The target is a YslB family protein from Exiguobacterium, possibly just one domain of it. The site is mostly helix and loop, where acidic and basic side chains surround a hydrophobic patch.

Target sequence: MSQPTFAIELLRDYVLTDLLGDDYAQVIYWSGKRVARKFPIMTNDELSAFFIEAGWGQLTLLKEKGNKFLFELVPPPSTQEKATGYHQLEAGFLAEQIAGRFQCVAEATPM

The starting binder is an antibody Fv: VH: EVQLQQSGAELVRPGASVKLSCTASGFTRTLPIVHWVKQRPEQGLEWIGRINTYDGDTRYAPKFQDKATITADTSSNTAYLQLSSLTSEDTAVYYCTRPEISPETYKLYWGQGTTLTVSS VL: DIQMTQTTSSLSASLGDRVTISCRASQDVKNQLNWYQQKPDGTVKLLIYYTSRLSSGVPSRFSGSGSGTDYSLTISNLEQEDIATYFCQQAFSTPWTFGGGTKVEIK

The predicted pose of the binder on its target:
């Protein structure tokens, strides 16, 4: 079954951007954290599987050193050319899952 | 309704191999991770490993690396645990488990267990 | 591997009692600690995840607490259906590891 790509585009690209305006990246990042609190994830395997199920793309942990994590996200083709701020939803979600895992405050920076 | 249905009890001879199955039904949001757990009465619960059924990636506890092989058939929503070179130490109940994405709560489903008896 | 220890292998209590089951990890598991109930017929279910969060459908008489290496499960008002073996399990790192279990019986 293919994902409803146009429905996602309408919501993320047109409705949310119009509603949030210049605050889009910041607000959607915090929204990502709130969503993460609603969907507890226990392992890195489950986290990657959630990204696929959510239509956010392939998430791979590249490096873990100390208190820093480097992830690679390969987004679906429909979002590959979006500006870095577009993926702040995914960044906020990931940051909050890591924060919960280690009982700390965590922040993520898409590059 | 969500179910993990495991294959029936097995009685096998030492040195043989066996393949146990775990079939998922009723899942509404795919989280394609299946774990296998071994239980012996005096040894408690031991994690054997897991498979990511999306890409077939597996990971094993070190003590099961040369004993167990985990596979999956996505067309039938079935995961398998193959145990080789069976000995009396493999006599146990084997469980499969699978998480499901659920708002506000974590859900981890367990199969009913499969009893394996290795006897001469 | 992270070792999980439940020093009490069995306990007997009366209906209505408060029962506390302890679990100790060999290293900090960052609250990634689950509790499972195994009934005498072998069925297993998740009771508590992330130390203190109740899984769906679990009665409120069950509660979990702890941090670092020390965790506990409490049954505030023991009922007949609570006759089972209770296992702790860390989900902090692979391989997942379980405590040896604590069997709860009614006097």
């Amino acid at each position: 079954m293919s994902q409803p790509t146009f429905a996602i585009e309408l919501l993320r690209d047109y409705v949310l951007t119009d509603l949030l305006g210049d605050d889009y990246a910041q607000v959607i990042y915090w929204s990502g954290k709130r969503v993460a609190r609603k969907f507890p994830i226990m392992t890195n395997d489950e986290l990657s599987a959630f990204f696929i199920e959510a239509g956010w793309g392939q998430l791979t942990l590249l490096k873990e050193k100390g208190n820093k994590f480097l992830f690679e996200l390969v987004p679906p083709p429909s979002t590959q050319e979006k500006a870095t701020g577009y993926h702040q939803l995914e960044a906020g979600f990931l940051a909050e899952q890591i924060a919960g895992r280690f009982q700390c405050v965590a922040e993520a920076t898409p590059m | 309704e969500v179910q993990l249905q495991q294959s029936g009890a097995e009685l096998v001879r030492p040195g043989a191999s066996v393949k146990l199955s775990c079939t998922a039904s009723g899942f509404t949001r795919t989280l394609p991770i299946v774990h296998w757990v071994k239980q012996r009465p005096e040894q408690g619960l031991e994690w054997i490993g897991r498979i990511n059924t999306y890409d077939g990636d597996t990971r094993y506890a070190p003590k099961f690396q040369d004993k167990a092989t985990i596979t999956a058939d996505t067309s039938s929503n079935t995961a398998y645990l193959q145990l080789s070179s069976l000995t009396s130490e493999d006599t146990a109940v084997y469980y499969c488990t699978r998480p499901e994405i659920s708002p506000e709560t974590y859900k981890l489903y367990w199969g009913q267990g499969t009893t394996l008896t290795v006897s001469s | 591997d992270i070792q999980m220890t439940q020093t009490t292998s069995s306990l007997s209590a009366s209906l209505g009692d408060r029962v506390t089951i302890s679990c100790r990890a060999s290293q900090d598991v960052k609250n990634q600690l689950n509790w499972y109930q195994q009934k005498p017929d072998g069925t297993v279910k998740l009771l508590i995840y992330y130390t203190s969060r109740l899984s769906s459908g679990v009665p409120s008489r069950f509660s979990g607490s702890g941090s670092g290496t020390d965790y506990s499960l409490t049954i505030s008002n023991l009922e007949q259906e609570d006759i089972a073996t209770y296992f702790c399990q860390q989900a902090f790192s692979t391989p997942w590891t379980f405590g040896g279990g604590t069997k709860v019986e009614i006097k």

Every structure and outcome here comes from computation, and none from measurement. Numbering is sequential along each chain. Binder residues are marked heavy or light, and unmarked residues are the target's. Each variant is compared with the parent, the best design so far.

Is heavy Thr30Ser + light Phe92Leu predicted to strengthen or weaken binding? Neither; predicted binding stays about the same. Heavy position 30, in CDR-H1, only brushes Glu53 with either side chain, and light position 92, in CDR-L3, has no lasting contact. The parent stays.

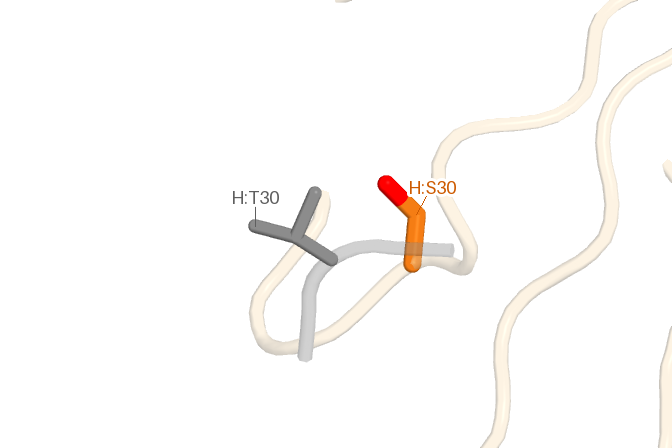
Heavy Thr30Ser has no target residue near enough to draw; close-ups show old side chains in gray, new ones in orange and target residues in blue. In every panel, a dashed line is a polar contact in that particular model; a bond that most other predictions lack is treated as absent in the text.

Is there any binding benefit from heavy Ile33Met + heavy Arg50Lys + light Asn31His + light Tyr49Glu? None; it is a large predicted liability. In the parent, heavy Ile33 rests against Asp45, heavy Arg50 forms a salt bridge with it, light Asn31 hydrogen-bonds to Gln103, and light Tyr49 covers Pro40. The variant cannot be placed reliably, so we cannot assign blame.

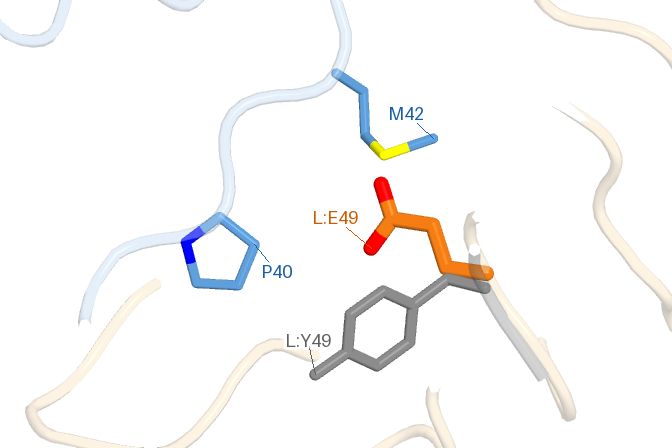
Light Tyr49Glu is shown on the earlier pose with Pro40 and Met42.

What does heavy Ser102Asp + heavy Pro103Ser + heavy Tyr106Ser + light Phe92Ile do to affinity? It sharply reduces predicted affinity. No dependable pose emerges. In the parent's CDR-H3, heavy Pro103 meets Phe39, while heavy Tyr106 lies against Pro40 and Met42 and hydrogen-bonds to Glu46. Serines would plausibly leave that hydrophobic surface uncovered.

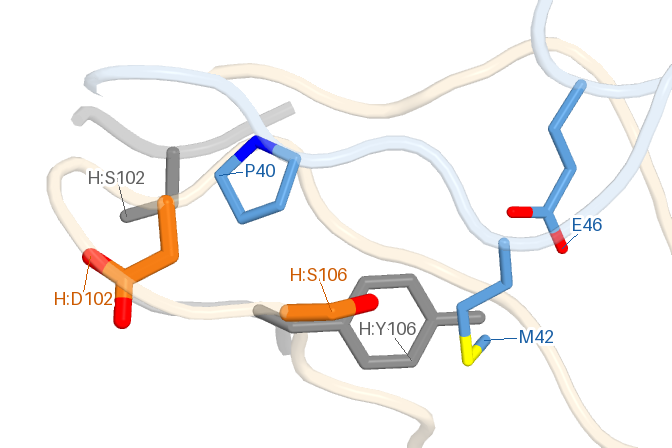
Heavy Tyr106Ser and heavy Ser102Asp are shown with Pro40, Met42 and Glu46.

Assume heavy Ile33Val + heavy Ser102Tyr + heavy Tyr106Phe + light Phe92Tyr is introduced. Is binding predicted to drop? Yes, steeply, and again the pose is uncertain. Phenylalanine lacks the hydroxyl that heavy Tyr106 offers Glu46. That may matter, but so may the shorter side chain beside Asp45 or the added bulk at heavy position 102.

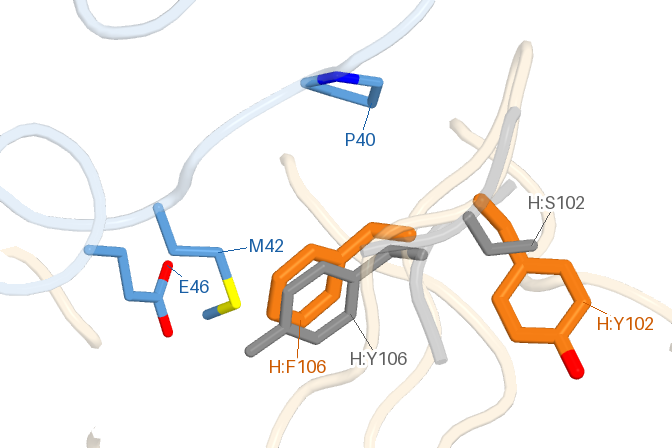
Heavy Tyr106Phe and heavy Ser102Tyr are shown with Pro40, Met42 and Glu46.

Up, down or flat: predicted binding after light Lys30Tyr + light Gln32Thr? Up. In CDR-L1, light Tyr30 keeps the lysine's contact with Phe102 and also reaches Glu64. Light Thr32 gives up a hydrogen bond to the Arg101 backbone and merely grazes Met42 and Arg101. An aromatic ring may suit Phe102 better than lysine does, though neither mutation is tested alone. This variant becomes the parent.

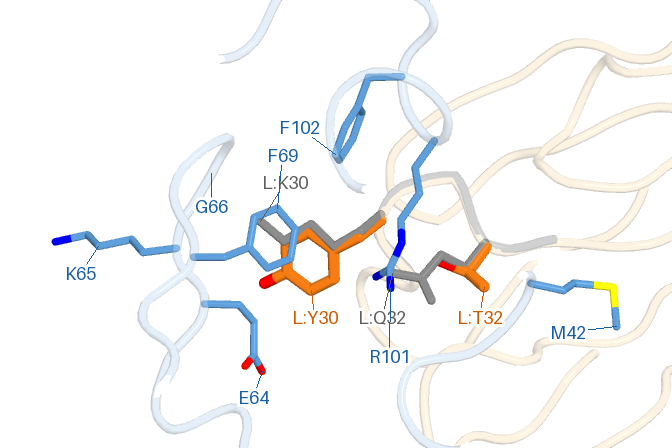
Light Lys30Tyr and light Gln32Thr are shown with Met42, Glu64, Arg101 and Phe102.

With heavy Asn52Met + heavy Glu104Asp + light Ala91Leu + light Phe92Tyr, would the binder hold on more firmly? Yes, more firmly, by prediction. Heavy Met52 settles against Asp45 and Ala49, where asparagine only skimmed Ala49. Heavy Glu104 made a backbone hydrogen bond to Arg37; the aspartate makes one to Lys38 and adds a salt bridge there. Light Leu91 keeps the contact with Thr43, while light Tyr92 leaves Glu64. Fuller packing and charge pairing probably share the credit, and all four mutations pass into the new parent.

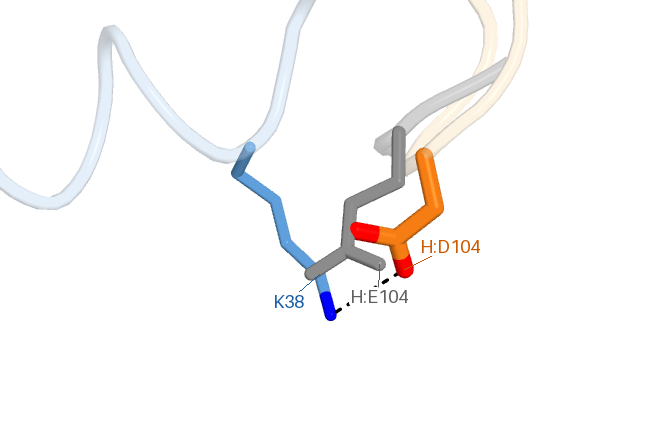
Heavy Glu104Asp is shown with Lys38.

Is heavy Tyr54Trp + heavy Ile101Val predicted to strengthen or weaken binding? Neither, to any clear degree. The tryptophan, in CDR-H2, extends from Ile52 to Ser48 and Ala49. The valine keeps Phe39 and Phe50 but loses Glu53. These changes may cancel, or both may matter little. We keep the parent.

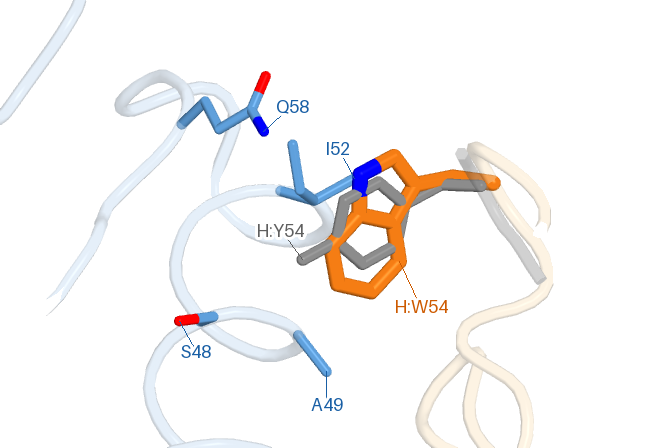
Heavy Tyr54Trp is shown with Ser48, Ala49, Ile52 and Gln58.

Does binding benefit from heavy Leu31Ile + heavy Arg50Ser + light Tyr49Phe + light Arg53Leu? No, it is a predicted liability. Heavy Ser50 cannot form the salt bridge to Asp45, although heavy Arg59 steps in. Heavy Ile31 loses Phe50, while light Phe49 still covers Pro40 and Met42. Losing heavy Arg50 is a plausible cause, which would make the substitute bridge an imperfect replacement.

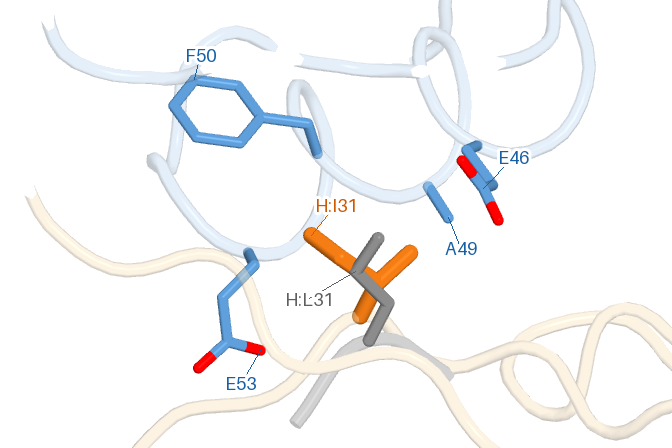
Heavy Leu31Ile is shown with Glu46, Ala49, Phe50 and Glu53.

What happens to affinity with heavy Ile33His + heavy Ile101Leu + heavy Pro103Trp + heavy Tyr106Trp? Predicted affinity falls a long way. Heavy His33 leaves Asp45, and nearby heavy Leu31 loses Glu46, Ala49 and Phe50. Both tryptophans keep their predecessors' contacts, and heavy Leu101 still meets Phe39 and Phe50. This suggests a displaced CDR-H1, though removing the proline could also unsettle CDR-H3.

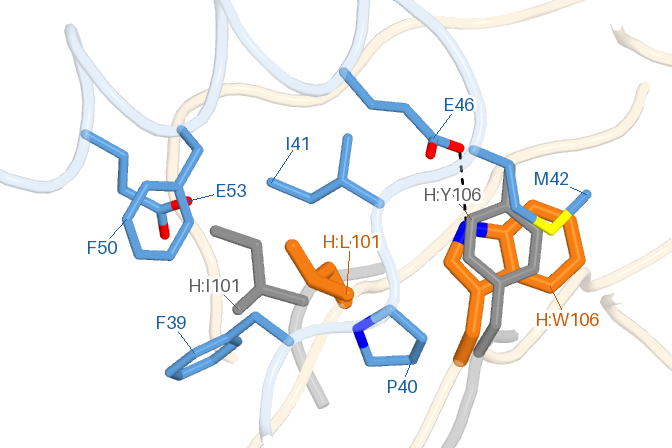
Heavy Tyr106Trp and heavy Ile101Leu are shown with Phe39, Pro40, Met42, Glu46 and Phe50.

Suppose we introduce heavy Arg59Tyr + heavy Tyr106Trp. Is binding predicted to drop? No, it is predicted to stay level. Heavy position 59 has no stable contact either way. Tryptophan, like tyrosine, offers a ring to Met42 and a hydrogen bond to Glu46, and it also reaches Pro40. It therefore seems unlikely to explain the previous fall by itself. The parent stays.

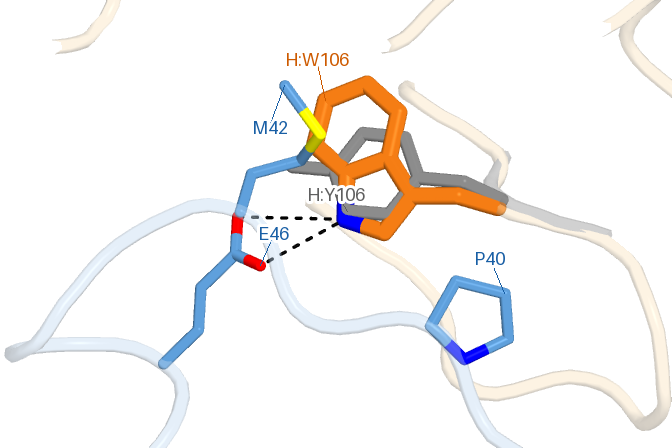
Heavy Tyr106Trp is shown with Pro40, Met42 and Glu46.

Is predicted binding up, down or flat after heavy Leu31Lys + heavy Pro103Val + light Tyr50Gln + light Leu91Val? Flat. Heavy Lys31 leaves the target, heavy Val103 loses Lys38, and light Gln50 drops the hydrogen bonds to the Gly100 and Arg101 backbone. New contacts from heavy Ile101 and light Val91 may compensate, but they do not fully explain such tolerance. Nothing is carried forward.

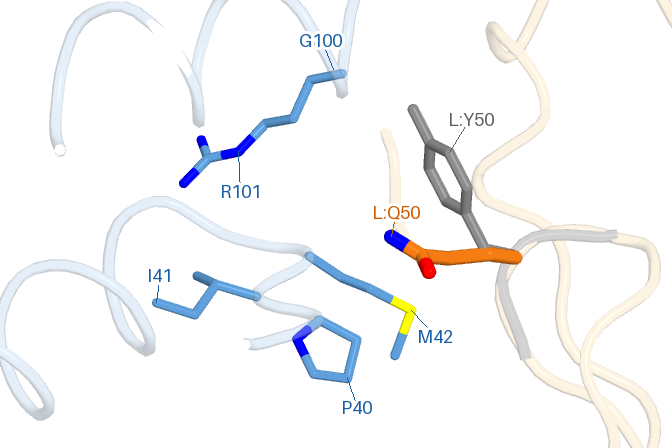
Light Tyr50Gln is shown with Pro40, Ile41, Met42, Gly100 and Arg101.

Would heavy Ser102Gln + heavy Thr105Asn give a firmer grip? No, the predicted grip is about as firm as before. Both CDR-H3 positions only skim the surface around Pro40, before and after, so these polar exchanges probably have little to act on. The parent stands.

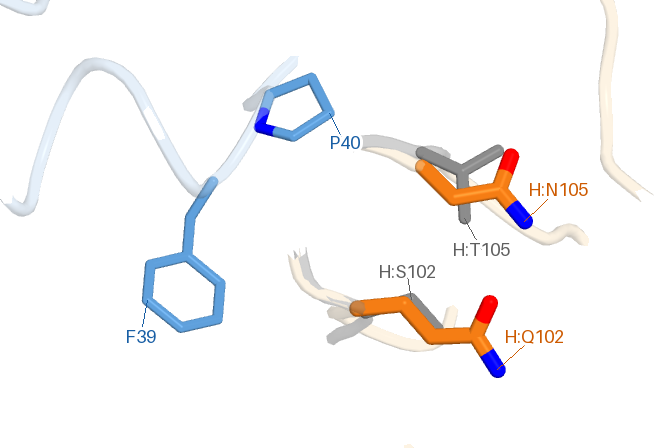
Heavy Ser102Gln and heavy Thr105Asn are shown with Phe39 and Pro40.

Is heavy Thr105Met + heavy Tyr106Arg + light Tyr50Arg + light Leu91Gly predicted to strengthen or weaken binding? It is predicted to weaken it. Heavy Arg106 forms a salt bridge with Glu46, but light Gly91 abandons Thr43, and light Arg50 shifts its hydrogen bonding to the Ile41 backbone. The new charge pair apparently cannot make up for losing the rings beside Met42 and the leucine together.

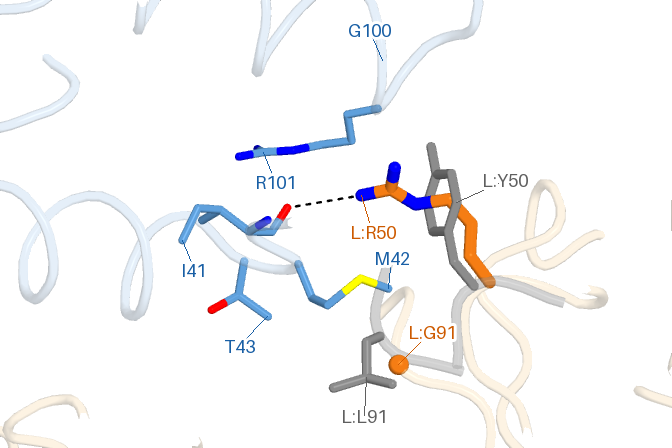
Light Tyr50Arg and light Leu91Gly are shown with Ile41, Met42, Thr43, Gly100 and Arg101.

Any binding benefit from heavy Pro32Asn + heavy Ile101Leu + heavy Asp104Glu + light Trp96Arg? No predicted benefit, and no harm. Light Arg96 keeps contact with Thr43, hydrogen-bonds to it and forms a salt bridge with Asp45. Heavy Asn32 loosens from Ala49 and Glu53, perhaps offsetting that. Heavy Leu101 still meets both phenylalanines, and heavy Glu104 still pairs with Lys38. We keep the parent.

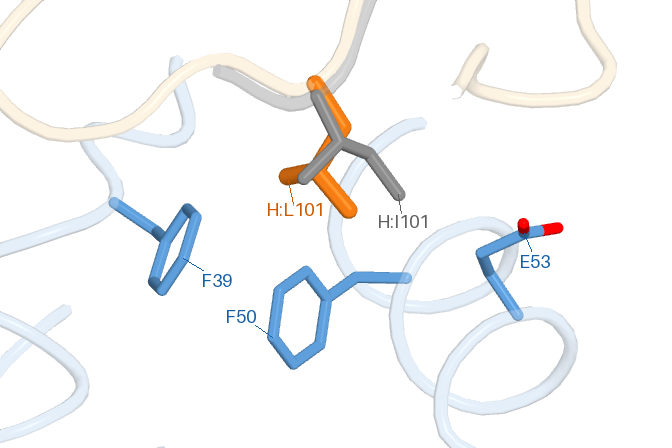
Heavy Ile101Leu is shown with Phe39, Phe50 and Glu53.

What does heavy Ile101Thr + heavy Asp104Glu + heavy Tyr106Ser + light Tyr50Gln do to affinity? It reduces predicted affinity. Heavy Thr101 hydrogen-bonds to the Pro40 backbone but loses Phe50, heavy Ser106 loses Glu46, and this time heavy Glu104 makes no salt bridge. The glutamate and glutamine have each appeared in level variants, so suspicion falls on the small polar replacements at heavy positions 101 and 106.

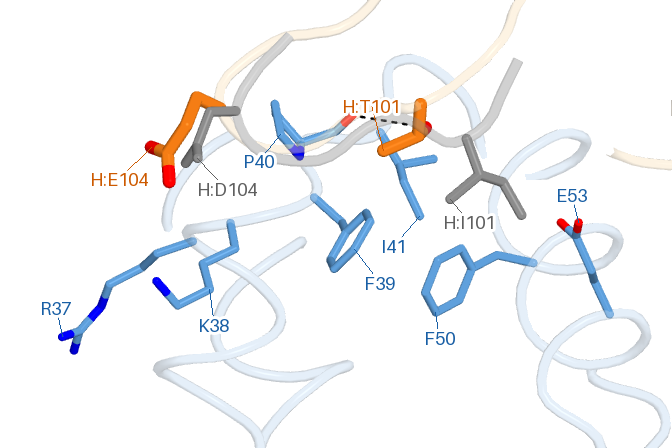
Heavy Ile101Thr and heavy Asp104Glu are shown with Lys38, Phe39, Pro40, Ile41 and Phe50.

Assume we make heavy Arg50Asn + light Tyr30Ile + light Thr32Arg + light Asn34Lys. Is binding predicted to drop? Yes, it is. Heavy Asn50 offers Asp45 a hydrogen bond in place of the salt bridge, and heavy Arg59 again steps in. Light Arg32 brings positive charge close to Arg101. Either could outweigh the closer contacts of light Ile30 with Phe102 and light Lys34 with Met42.

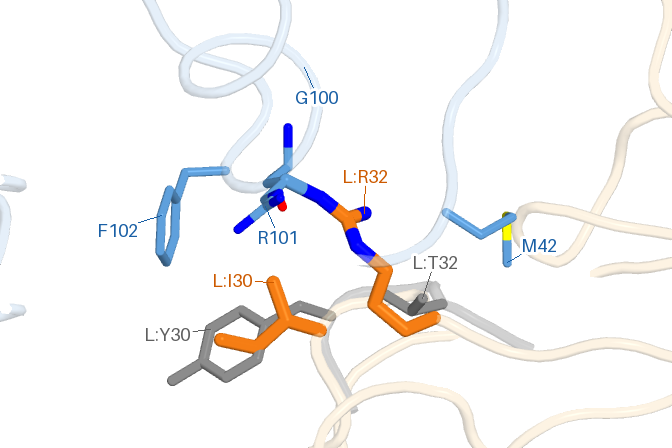
Light Thr32Arg and light Tyr30Ile are shown with Met42, Gly100, Arg101 and Phe102.

Up, down or flat: binding after heavy Leu31Ile + light Tyr50Asp? Flat, by prediction. Heavy Ile31 keeps Ala49 and Phe50 but loses Glu46. Light Asp50 stays against Met42 without the tyrosine's hydrogen bonds to the target backbone, again suggesting that these are dispensable. The parent stays.

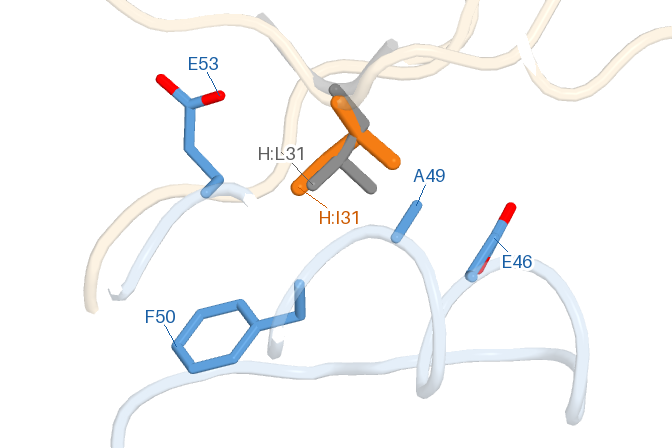
Heavy Leu31Ile is shown with Glu46, Ala49, Phe50 and Glu53.

Would the binder hold on more firmly with heavy Tyr106Trp + light Leu91Val? No, it is predicted to hold about as firmly. Tryptophan again keeps Met42 and the Glu46 hydrogen bond while adding Pro40. The shorter valine only grazes Thr43, apparently at little net cost. The parent is retained.

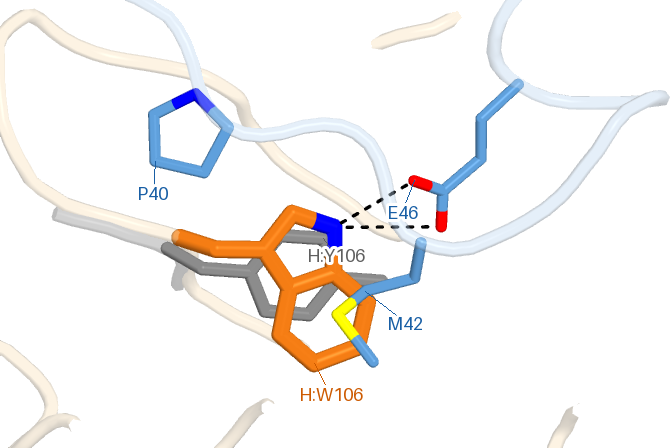
Heavy Tyr106Trp is shown with Pro40, Met42 and Glu46.

The best design overall thus carries heavy Asn52Met + heavy Glu104Asp + light Lys30Tyr + light Gln32Thr + light Ala91Leu + light Phe92Tyr. Its predicted binding is far better than the starting design's, with moderate confidence in the modelled interface.

Final sequence: VH: EVQLQQSGAELVRPGASVKLSCTASGFTRTLPIVHWVKQRPEQGLEWIGRIMTYDGDTRYAPKFQDKATITADTSSNTAYLQLSSLTSEDTAVYYCTRPEISPDTYKLYWGQGTTLTVSS VL: DIQMTQTTSSLSASLGDRVTISCRASQDVYNTLNWYQQKPDGTVKLLIYYTSRLSSGVPSRFSGSGSGTDYSLTISNLEQEDIATYFCQQLYSTPWTFGGGTKVEIK

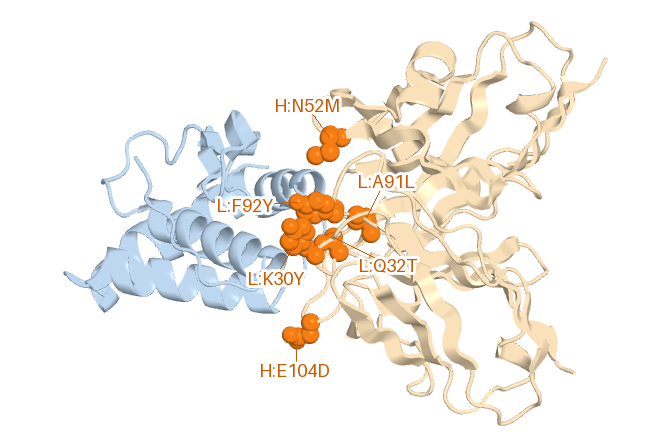
The final complex shows the target in pale blue, the binder in pale orange and the side chains that differ from the start as orange spheres.

So what does this target want? With mutations always arriving in groups, the answer is an inference. The predictions favor an aromatic hydrogen-bond donor, tyrosine or tryptophan, at heavy position 106, between Met42 and Glu46. They favor an aliphatic side chain at heavy position 101 against Phe39 and Phe50, and an acid at heavy position 104 for Lys38. Around Asp45 they favor heavy Arg50, Ile33 and Met52. On the light chain, they favor keeping Tyr30 with Thr32, and leucine or valine at position 91 beside Thr43.

They weigh against replacing heavy Ile33 or Arg50, putting small polar residues at heavy position 101 or 106, emptying light position 91, and bringing positive charge up to Arg101.